# Mutating a minibinder against a dinitrogenase iron-molybdenum cofactor biosynthesis protein

The target is a dinitrogenase iron-molybdenum cofactor biosynthesis protein from Dethiosulfovibrio.

Target sequence: MKIAFPVENGLICPHFGHAPEFVFVEIKDGVQGKRETETPPKHEPGVLPRWLKENGTDVLVSGGLGSRASEILVSQGIQVITGVTGPIDQAIAKLIDGELKGTGSLCSHDHGDCDH

Starting binder: SRRRELEEELRELEMYLEMLEDFLRYVRRRRDGNWRYRERELIEEIRETRRRIRRVRRELRRQ

Co-folded model of the target and the binder:
């Protein structure tokens, strides 16, 4: 499994399309493998999803993602986790521990209470 | 097919526009460095992207 993080100054970027760097982390059997930092290509229509796919990305973890970007990435078999902020090293640690999925989603006030 | 290619181009252009508009809001909120130059470039790129979207939509109606 290969996870992509848009990163600026060691922090997960809120805008995946304008991050100066992407960090790719391989995770196999709950163990972190190879970690690489890449400069994304120049902004052009269709380029970023293709680049993520060519890099073998299975999951994108970002601070934010618009609905059109999410639709295209999911259609290419790339899962998305949004609402993740803070230092990338903390996000990687949470991902390995199985605690990252579902964090930072919109709080729903139905049956399961948010605190308060 | 030509129709399928145009539909894919339209999806790519619409995602690109979404990203530009989101980044424009970010630049306007932060206002750091040469933000006015960056804002001007984004506004022009948004205008161009919207023109391309209109052109692709027109061509799709011909298919």
């Amino acid at each position: 499994m290969k996870i992509a993080f848009p990163v600026e100054n060691g922090l997960i970027c809120p805008h995946f399309g304008h991050a100066p760097e992407f960090v790719f982390v391989e995770i196999k059997d709950g163990v972190q493998g190879k970690r690489e930092t890449e400069t994304p290509p120049k902004h052009e229509p269709g380029v970023l999803p293709r680049w993520l796919k060519e890099n073998g990305t299975d999951v994108l973890v970002s601070g934010g993602l618009g609905s059109r970007a999410s639709e295209i990435l999911v259609s290419q078999g790339i899962q998305v986790i949004t609402g993740v902020t803070g230092p990338i090293d903390q996000a990687i640690a949470k991902l390995i521990d199985g605690e990252l999925k579902g964090t930072g989603s919109l709080c729903s006030h139905d049956h399961g209470d948010c605190d308060h | 097919s030509r129709r399928r290619e145009l539909e894919e181009e339209l999806r790519e252009l619409e995602m690109y526009l979404e990203m530009l508009e989101d980044f424009l809001r970010y630049v306007r909120r932060r206002r750091d460095g040469n933000w006015r130059y960056r804002e001007r470039e984004l506004i022009e790129e948004i205008r161009e992207t919207r023109r391309r979207i209109r052109r692709v939509r027109r061509e799709l109606r011909r298919q």

All structures here are models, and the effects on binding are estimates that no experiment has tested.

## The middle of the binder's first helix

Round 1. What does M19D do to the starting design?

Result: Predicted binding is improved. Binder Met19 packs against target Phe16, whereas Asp19 hydrogen-bonds to the target's His18, His43 and Gly17 backbone. A short carboxylate probably suits these polar loop groups better than a greasy chain. This variant becomes the incumbent, the best design so far.

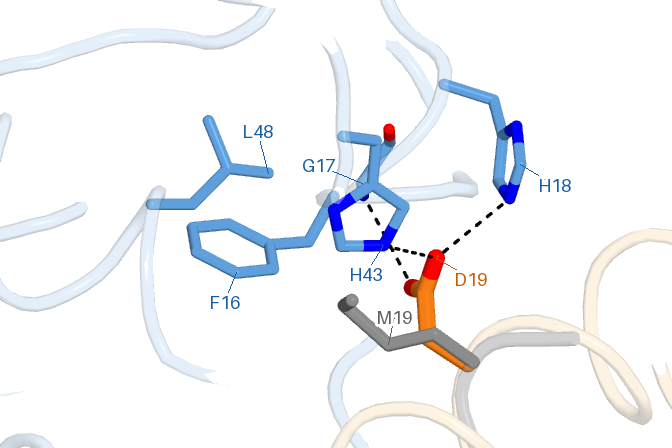
M19D near target Phe16, Gly17, His18 and His43, with the old side chain gray, the new one orange and target residues blue. Only one of the repeated predictions is pictured each time, with dashes for its possible hydrogen bonds; a bond that most other predictions lack is treated as absent in the text.

Round 2. How does E12S/E18L compare with the incumbent?

Result: Computed binding goes down, so the pair is dropped. Binder Ser12 loses glutamate's salt bridge to target Arg50. Binder Leu18 packs against target Arg68 and Ala69, but cannot make glutamate's hydrogen bonds to the backbone of target Ser67, Arg68 and Ala69. Either loss could be responsible.

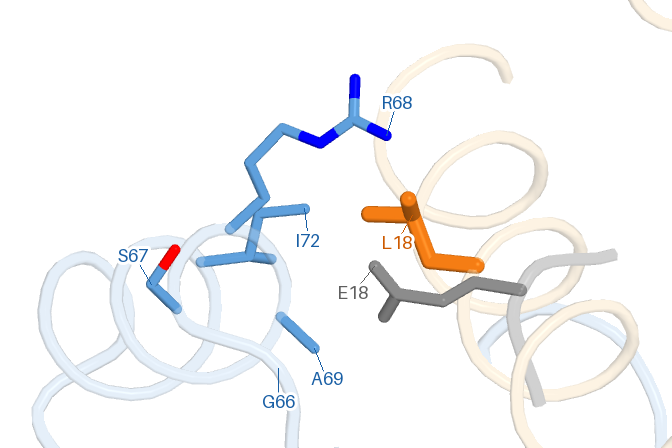
E18L beside target Gly66, Ser67, Arg68 and Ala69.

Round 3. What follows from E14L/M15A/L20K?

Result: Predicted affinity increases, and all three mutations enter the incumbent. Binder Leu14 still packs on target Arg68, without the former salt bridge. Binder Ala15 sits against target Arg68 and Ala69, giving up methionine's reach to Phe16, Pro49 and Ile72. Binder Lys20 rests on target His18, which leucine only grazed. The helix may seat more closely, but no single mutation can be credited.

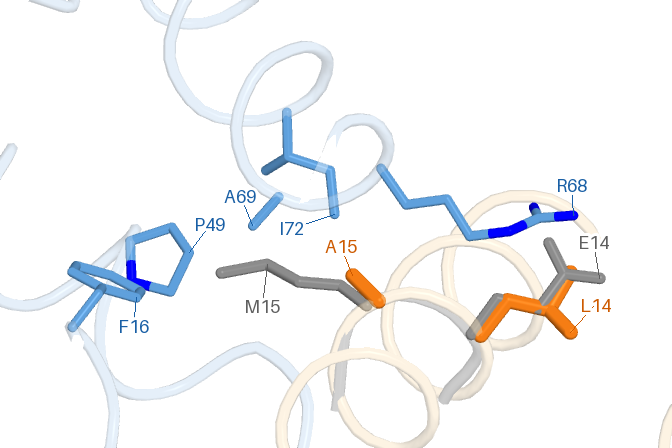
M15A and E14L with target Phe16, Pro49, Arg68, Ala69 and Ile72.

## The face toward the target's histidine loops and Arg68

Round 4. How does A15K/Y16R fare?

Result: The predicted effect is strongly negative, and the incumbent stays. No reliable binding pose emerges. In the incumbent, binder Ala15 lies against target Arg68, and binder Tyr16 covers target His43, Glu44 and Pro45 while hydrogen-bonding to the His43 backbone. Long cationic chains may fit poorly at either site.

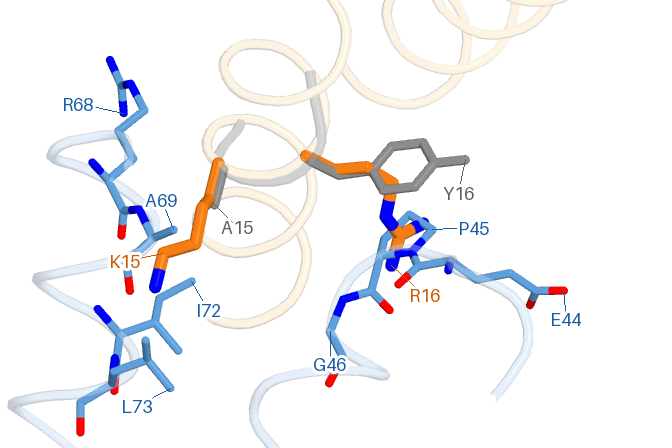
Y16R and A15K laid onto the earlier pose, near target Glu44, Pro45, Arg68 and Ala69.

Round 5. What is the effect of F23Y?

Result: Predicted binding is essentially unchanged, so the binder keeps Phe23. Both rings pack against target His15 and His18, and the added hydroxyl appears to contribute little.

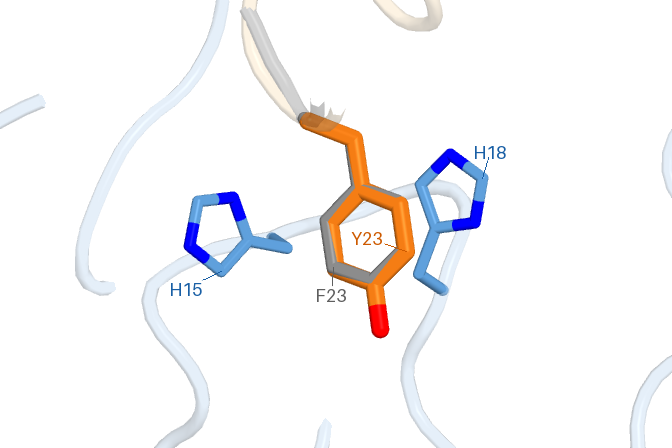
F23Y beside target His15 and His18, with the old binder laid onto the new pose.

Round 6. Where does Y16L/D22Y leave the design?

Result: Predicted affinity decreases, and neither mutation is kept. Binder Leu16 preserves the packing on target His43, Glu44 and Pro45 but lacks tyrosine's hydrogen bond. Binder Tyr22 reaches target Pro14, where aspartate only brushed His15, while binder Lys20 loses its packing on target His18. The missing hydrogen bond is a plausible cause, though it is not isolated.

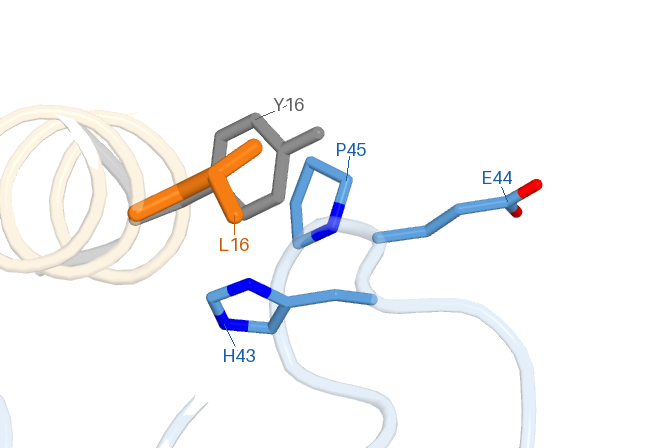
Y16L against target His43, Glu44 and Pro45.

Round 7. What happens with Y16Q/E18Y/D19V?

Result: Computed binding goes down sharply, and the variant is discarded. It cannot be placed on the target with confidence. The mutations replace binder Tyr16, Glu18 and Asp19, whose hydrogen bonds reach both the target's histidine loops and its Ser67 to Ala69 stretch. Disturbing these together probably removes too much of what orients the helix.

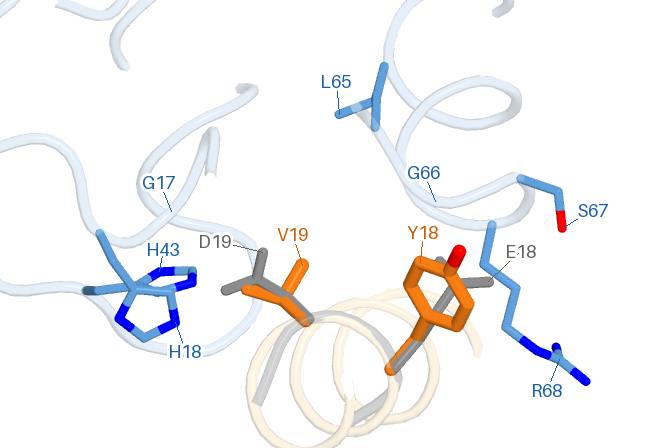
E18Y and D19V laid onto the earlier pose, near target His18, His43, Ser67 and Arg68.

Round 8. How does L14M/A15T/Y16R perform?

Result: Predicted binding is greatly reduced, so the incumbent stands. With no dependable pose, the cause is uncertain. Branched threonine may crowd the spot where binder Ala15 meets target Arg68 and Ala69, and arginine again displaces the binder's Tyr16 ring. The effect of methionine at binder position 14, beside target Arg68, cannot be separated.

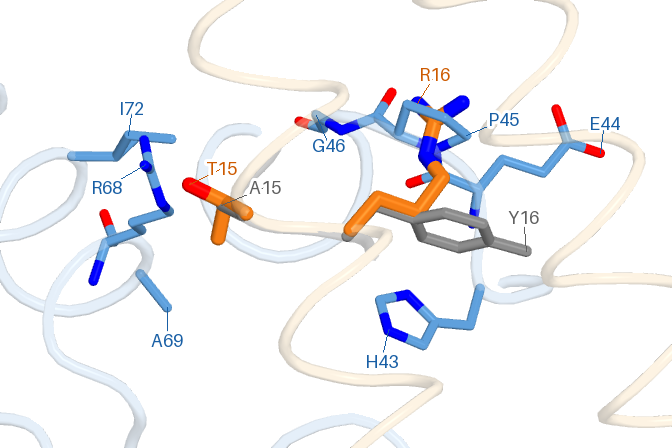
Y16R and A15T laid onto the earlier pose, near target His43, Pro45, Arg68 and Ala69.

Round 9. What does D19L/K20Y bring?

Result: The predicted effect is heavily negative, and the pair is rejected. The modeled placement is unreliable. Leucine cannot reproduce binder Asp19's hydrogen bonds to target His18 and His43, and a rigid tyrosine may not fit where binder Lys20 meets target His18. The starting design tolerates methionine at 19, so lost polarity alone seems an incomplete explanation.

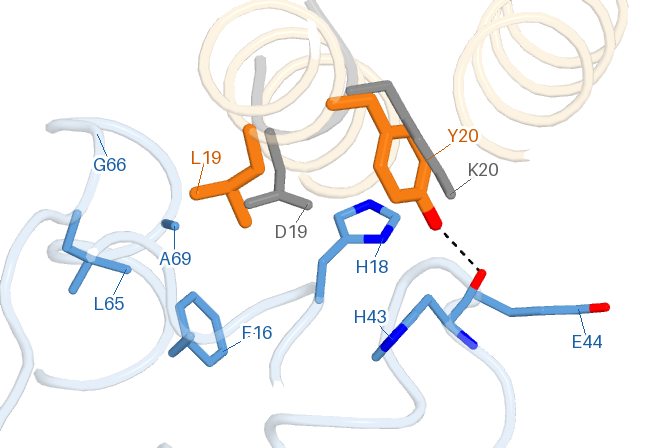
D19L and K20Y near target Phe16, His18 and His43.

## The contacts with target His15 and the Ser67 helix

Round 10. What comes of Y26D?

Result: Computed binding stays about level, and the binder retains Tyr26. Like tyrosine, Asp26 packs on target His15. It also hydrogen-bonds to that histidine, as binder Asp22 now does. Extra bonds at this edge of the interface may merely offset the loss of the ring.

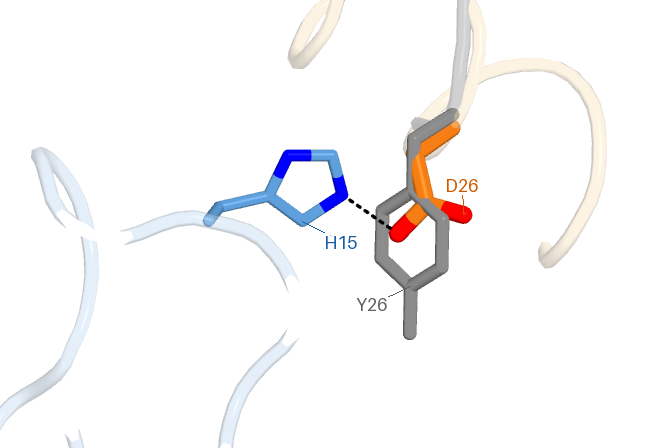
Y26D next to target His15.

Round 11. How does the design respond to E18I/F23L?

Result: Predicted affinity decreases steeply, leaving the incumbent in place. No convincing pose is found. Isoleucine cannot supply binder Glu18's hydrogen bonds to target Ser67, Arg68 and Ala69, and leucine removes the binder ring lying against target His15 and His18. Both changes may contribute.

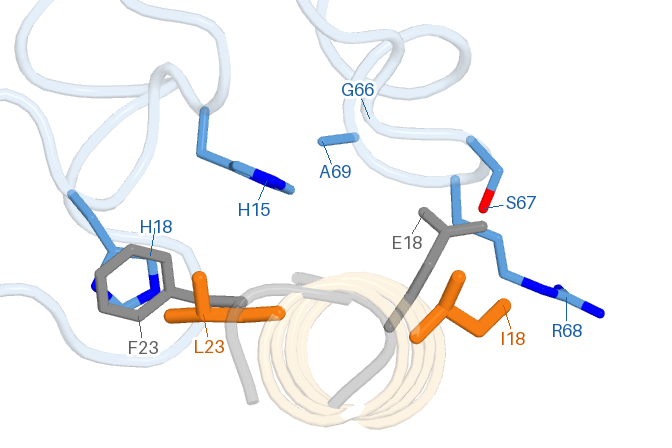
E18I and F23L with target His15, His18, Ser67, Arg68 and Ala69.

Round 12. What about A15N/F23S?

Result: Computed binding goes down a long way, and both mutations are set aside. The pose is again uncertain. Asparagine puts a polar amide where binder Ala15 packs on target Arg68 and Ala69, while serine is probably too small to replace binder Phe23 against the target histidines.

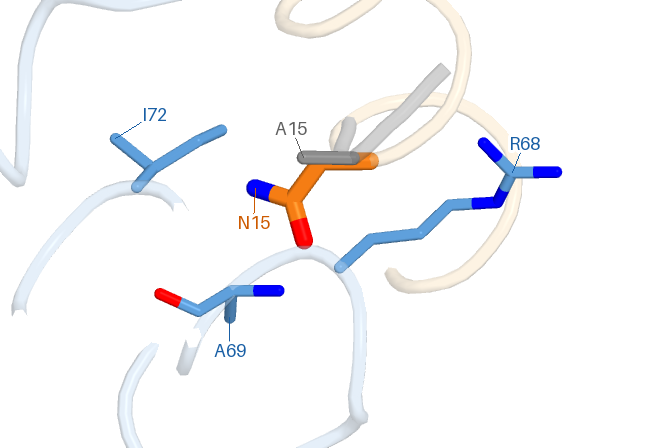
A15N near target Arg68, Ala69 and Ile72.

Round 13. What does A15K do alone?

Result: Predicted binding is severely reduced, so the binder keeps Ala15. This mutation suffices to leave no trustworthy pose, which means round 4 says little about Y16R. Since methionine fits here in earlier designs, length alone is an unlikely cause. More probably, lysine's charge is unwelcome beside target Arg68 and the nonpolar Ala69 and Ile72.

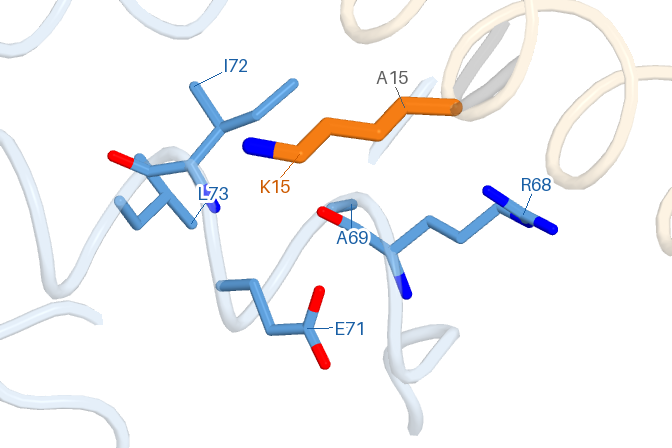
A15K laid onto the earlier pose, near target Arg68, Ala69 and Ile72.

## The binder's second helix and the target's Arg50 and Arg68 sites

Round 14. What is the outcome of R38F?

Result: The predicted effect is negative, and the mutation is not adopted. Binder position 38, in the second helix, has no consistent contact with the target as either residue, so the contacts do not explain the decline.

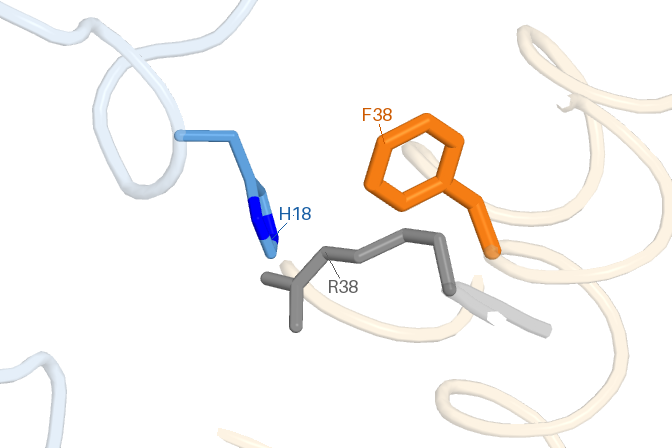
R38F shown with target His18.

Round 15. How does E12L turn out?

Result: Predicted binding is about the same, and Glu12 remains in the binder. Leu12, in the first helix, keeps the packing on target Pro45 and Gly46 but loses the salt bridge to Arg50. Meanwhile, binder Arg11 gains packing on target Ile72 and a hydrogen bond to Ser75. The salt bridge thus seems replaceable, which points tentatively to E18L, or to serine's small size, in round 2.

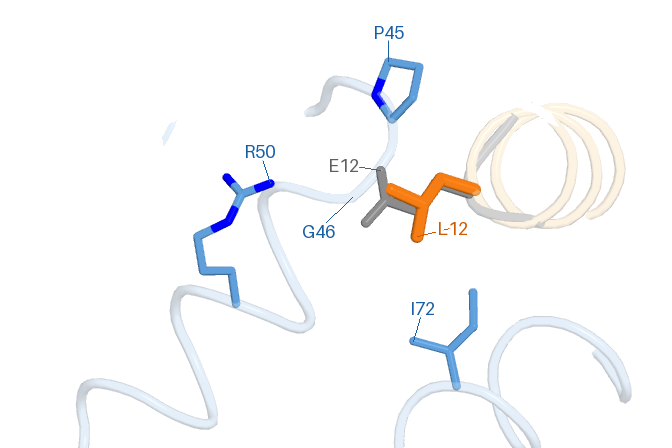
E12L with target Pro45, Gly46, Arg50 and Ile72.

Round 16. What results from E18Q/E45I?

Result: Computed binding goes up, and this variant becomes the incumbent. Binder Gln18 keeps glutamate's hydrogen bonds to target Ser67 and the Arg68 backbone, though not to Ala69, so a neutral amide seems adequate here. Binder Lys20 gains hydrogen bonds to target His18 and His43, while binder Asp19 loses its bond to His43. Binder position 45, in the second helix, makes no lasting target contact before or after. The gain cannot be assigned to either mutation alone.

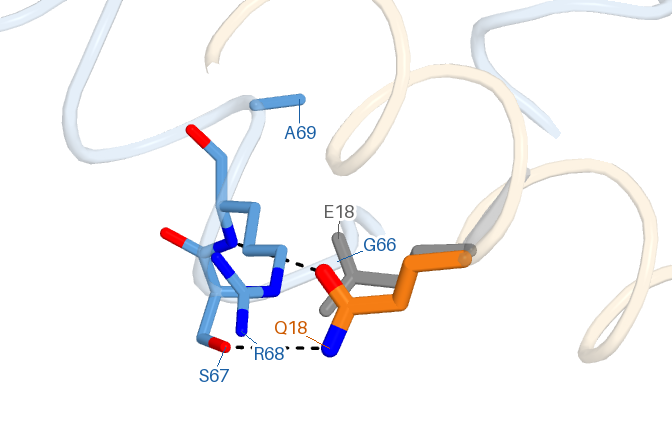
E18Q beside target Gly66, Ser67, Arg68 and Ala69.

## The whole interface

The best design overall comes from round 16 and carries E14L/M15A/E18Q/D19 in place of Met19/L20K/E45I, the aspartate being round 1's M19D. Its predicted binding is greatly improved over the start, and its interface is modeled with confidence.

Final binder: SRRRELEEELRELLAYLQDKEDFLRYVRRRRDGNWRYRERELIEIIRETRRRIRRVRRELRRQ

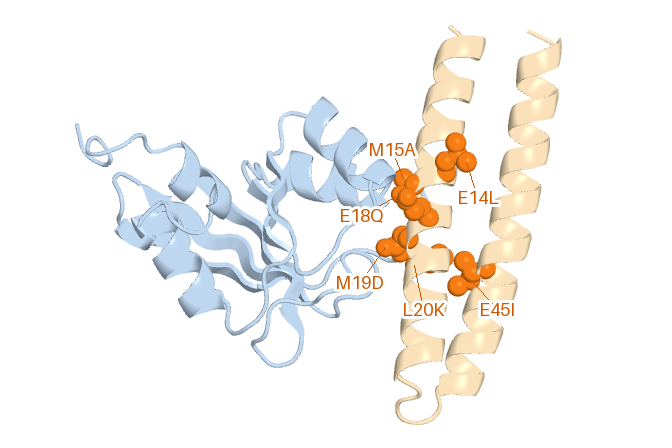
The final complex, with the target pale blue, the binder pale orange and side chains that differ from the start as orange spheres.

The predictions favor an interface carried by the binder's first helix. At its center, they favor aspartate at binder position 19, hydrogen-bonding to target Gly17 and His18, and glutamine or glutamate at 18, bonding to the backbone of target Ser67 and Arg68. Binder Tyr16 suits the target's His43 to Pro45 loop, and an aromatic ring at binder position 23 suits target His15 and His18. Binder Leu14, Ala15 and Lys20 are favored as a set, the first two against target Arg68 and the lysine against the histidines. Binder positions 12 and 26 are more permissive.

The clearest thing to avoid is lysine at binder position 15. Nonpolar residues replacing the polar ones at 18 or 19, and loss of the rings at 16 or 23, are also disfavored, although these appear only alongside other mutations. Even the second helix needs care, since phenylalanine at binder position 38 lowers predicted affinity without any steady contact with the target.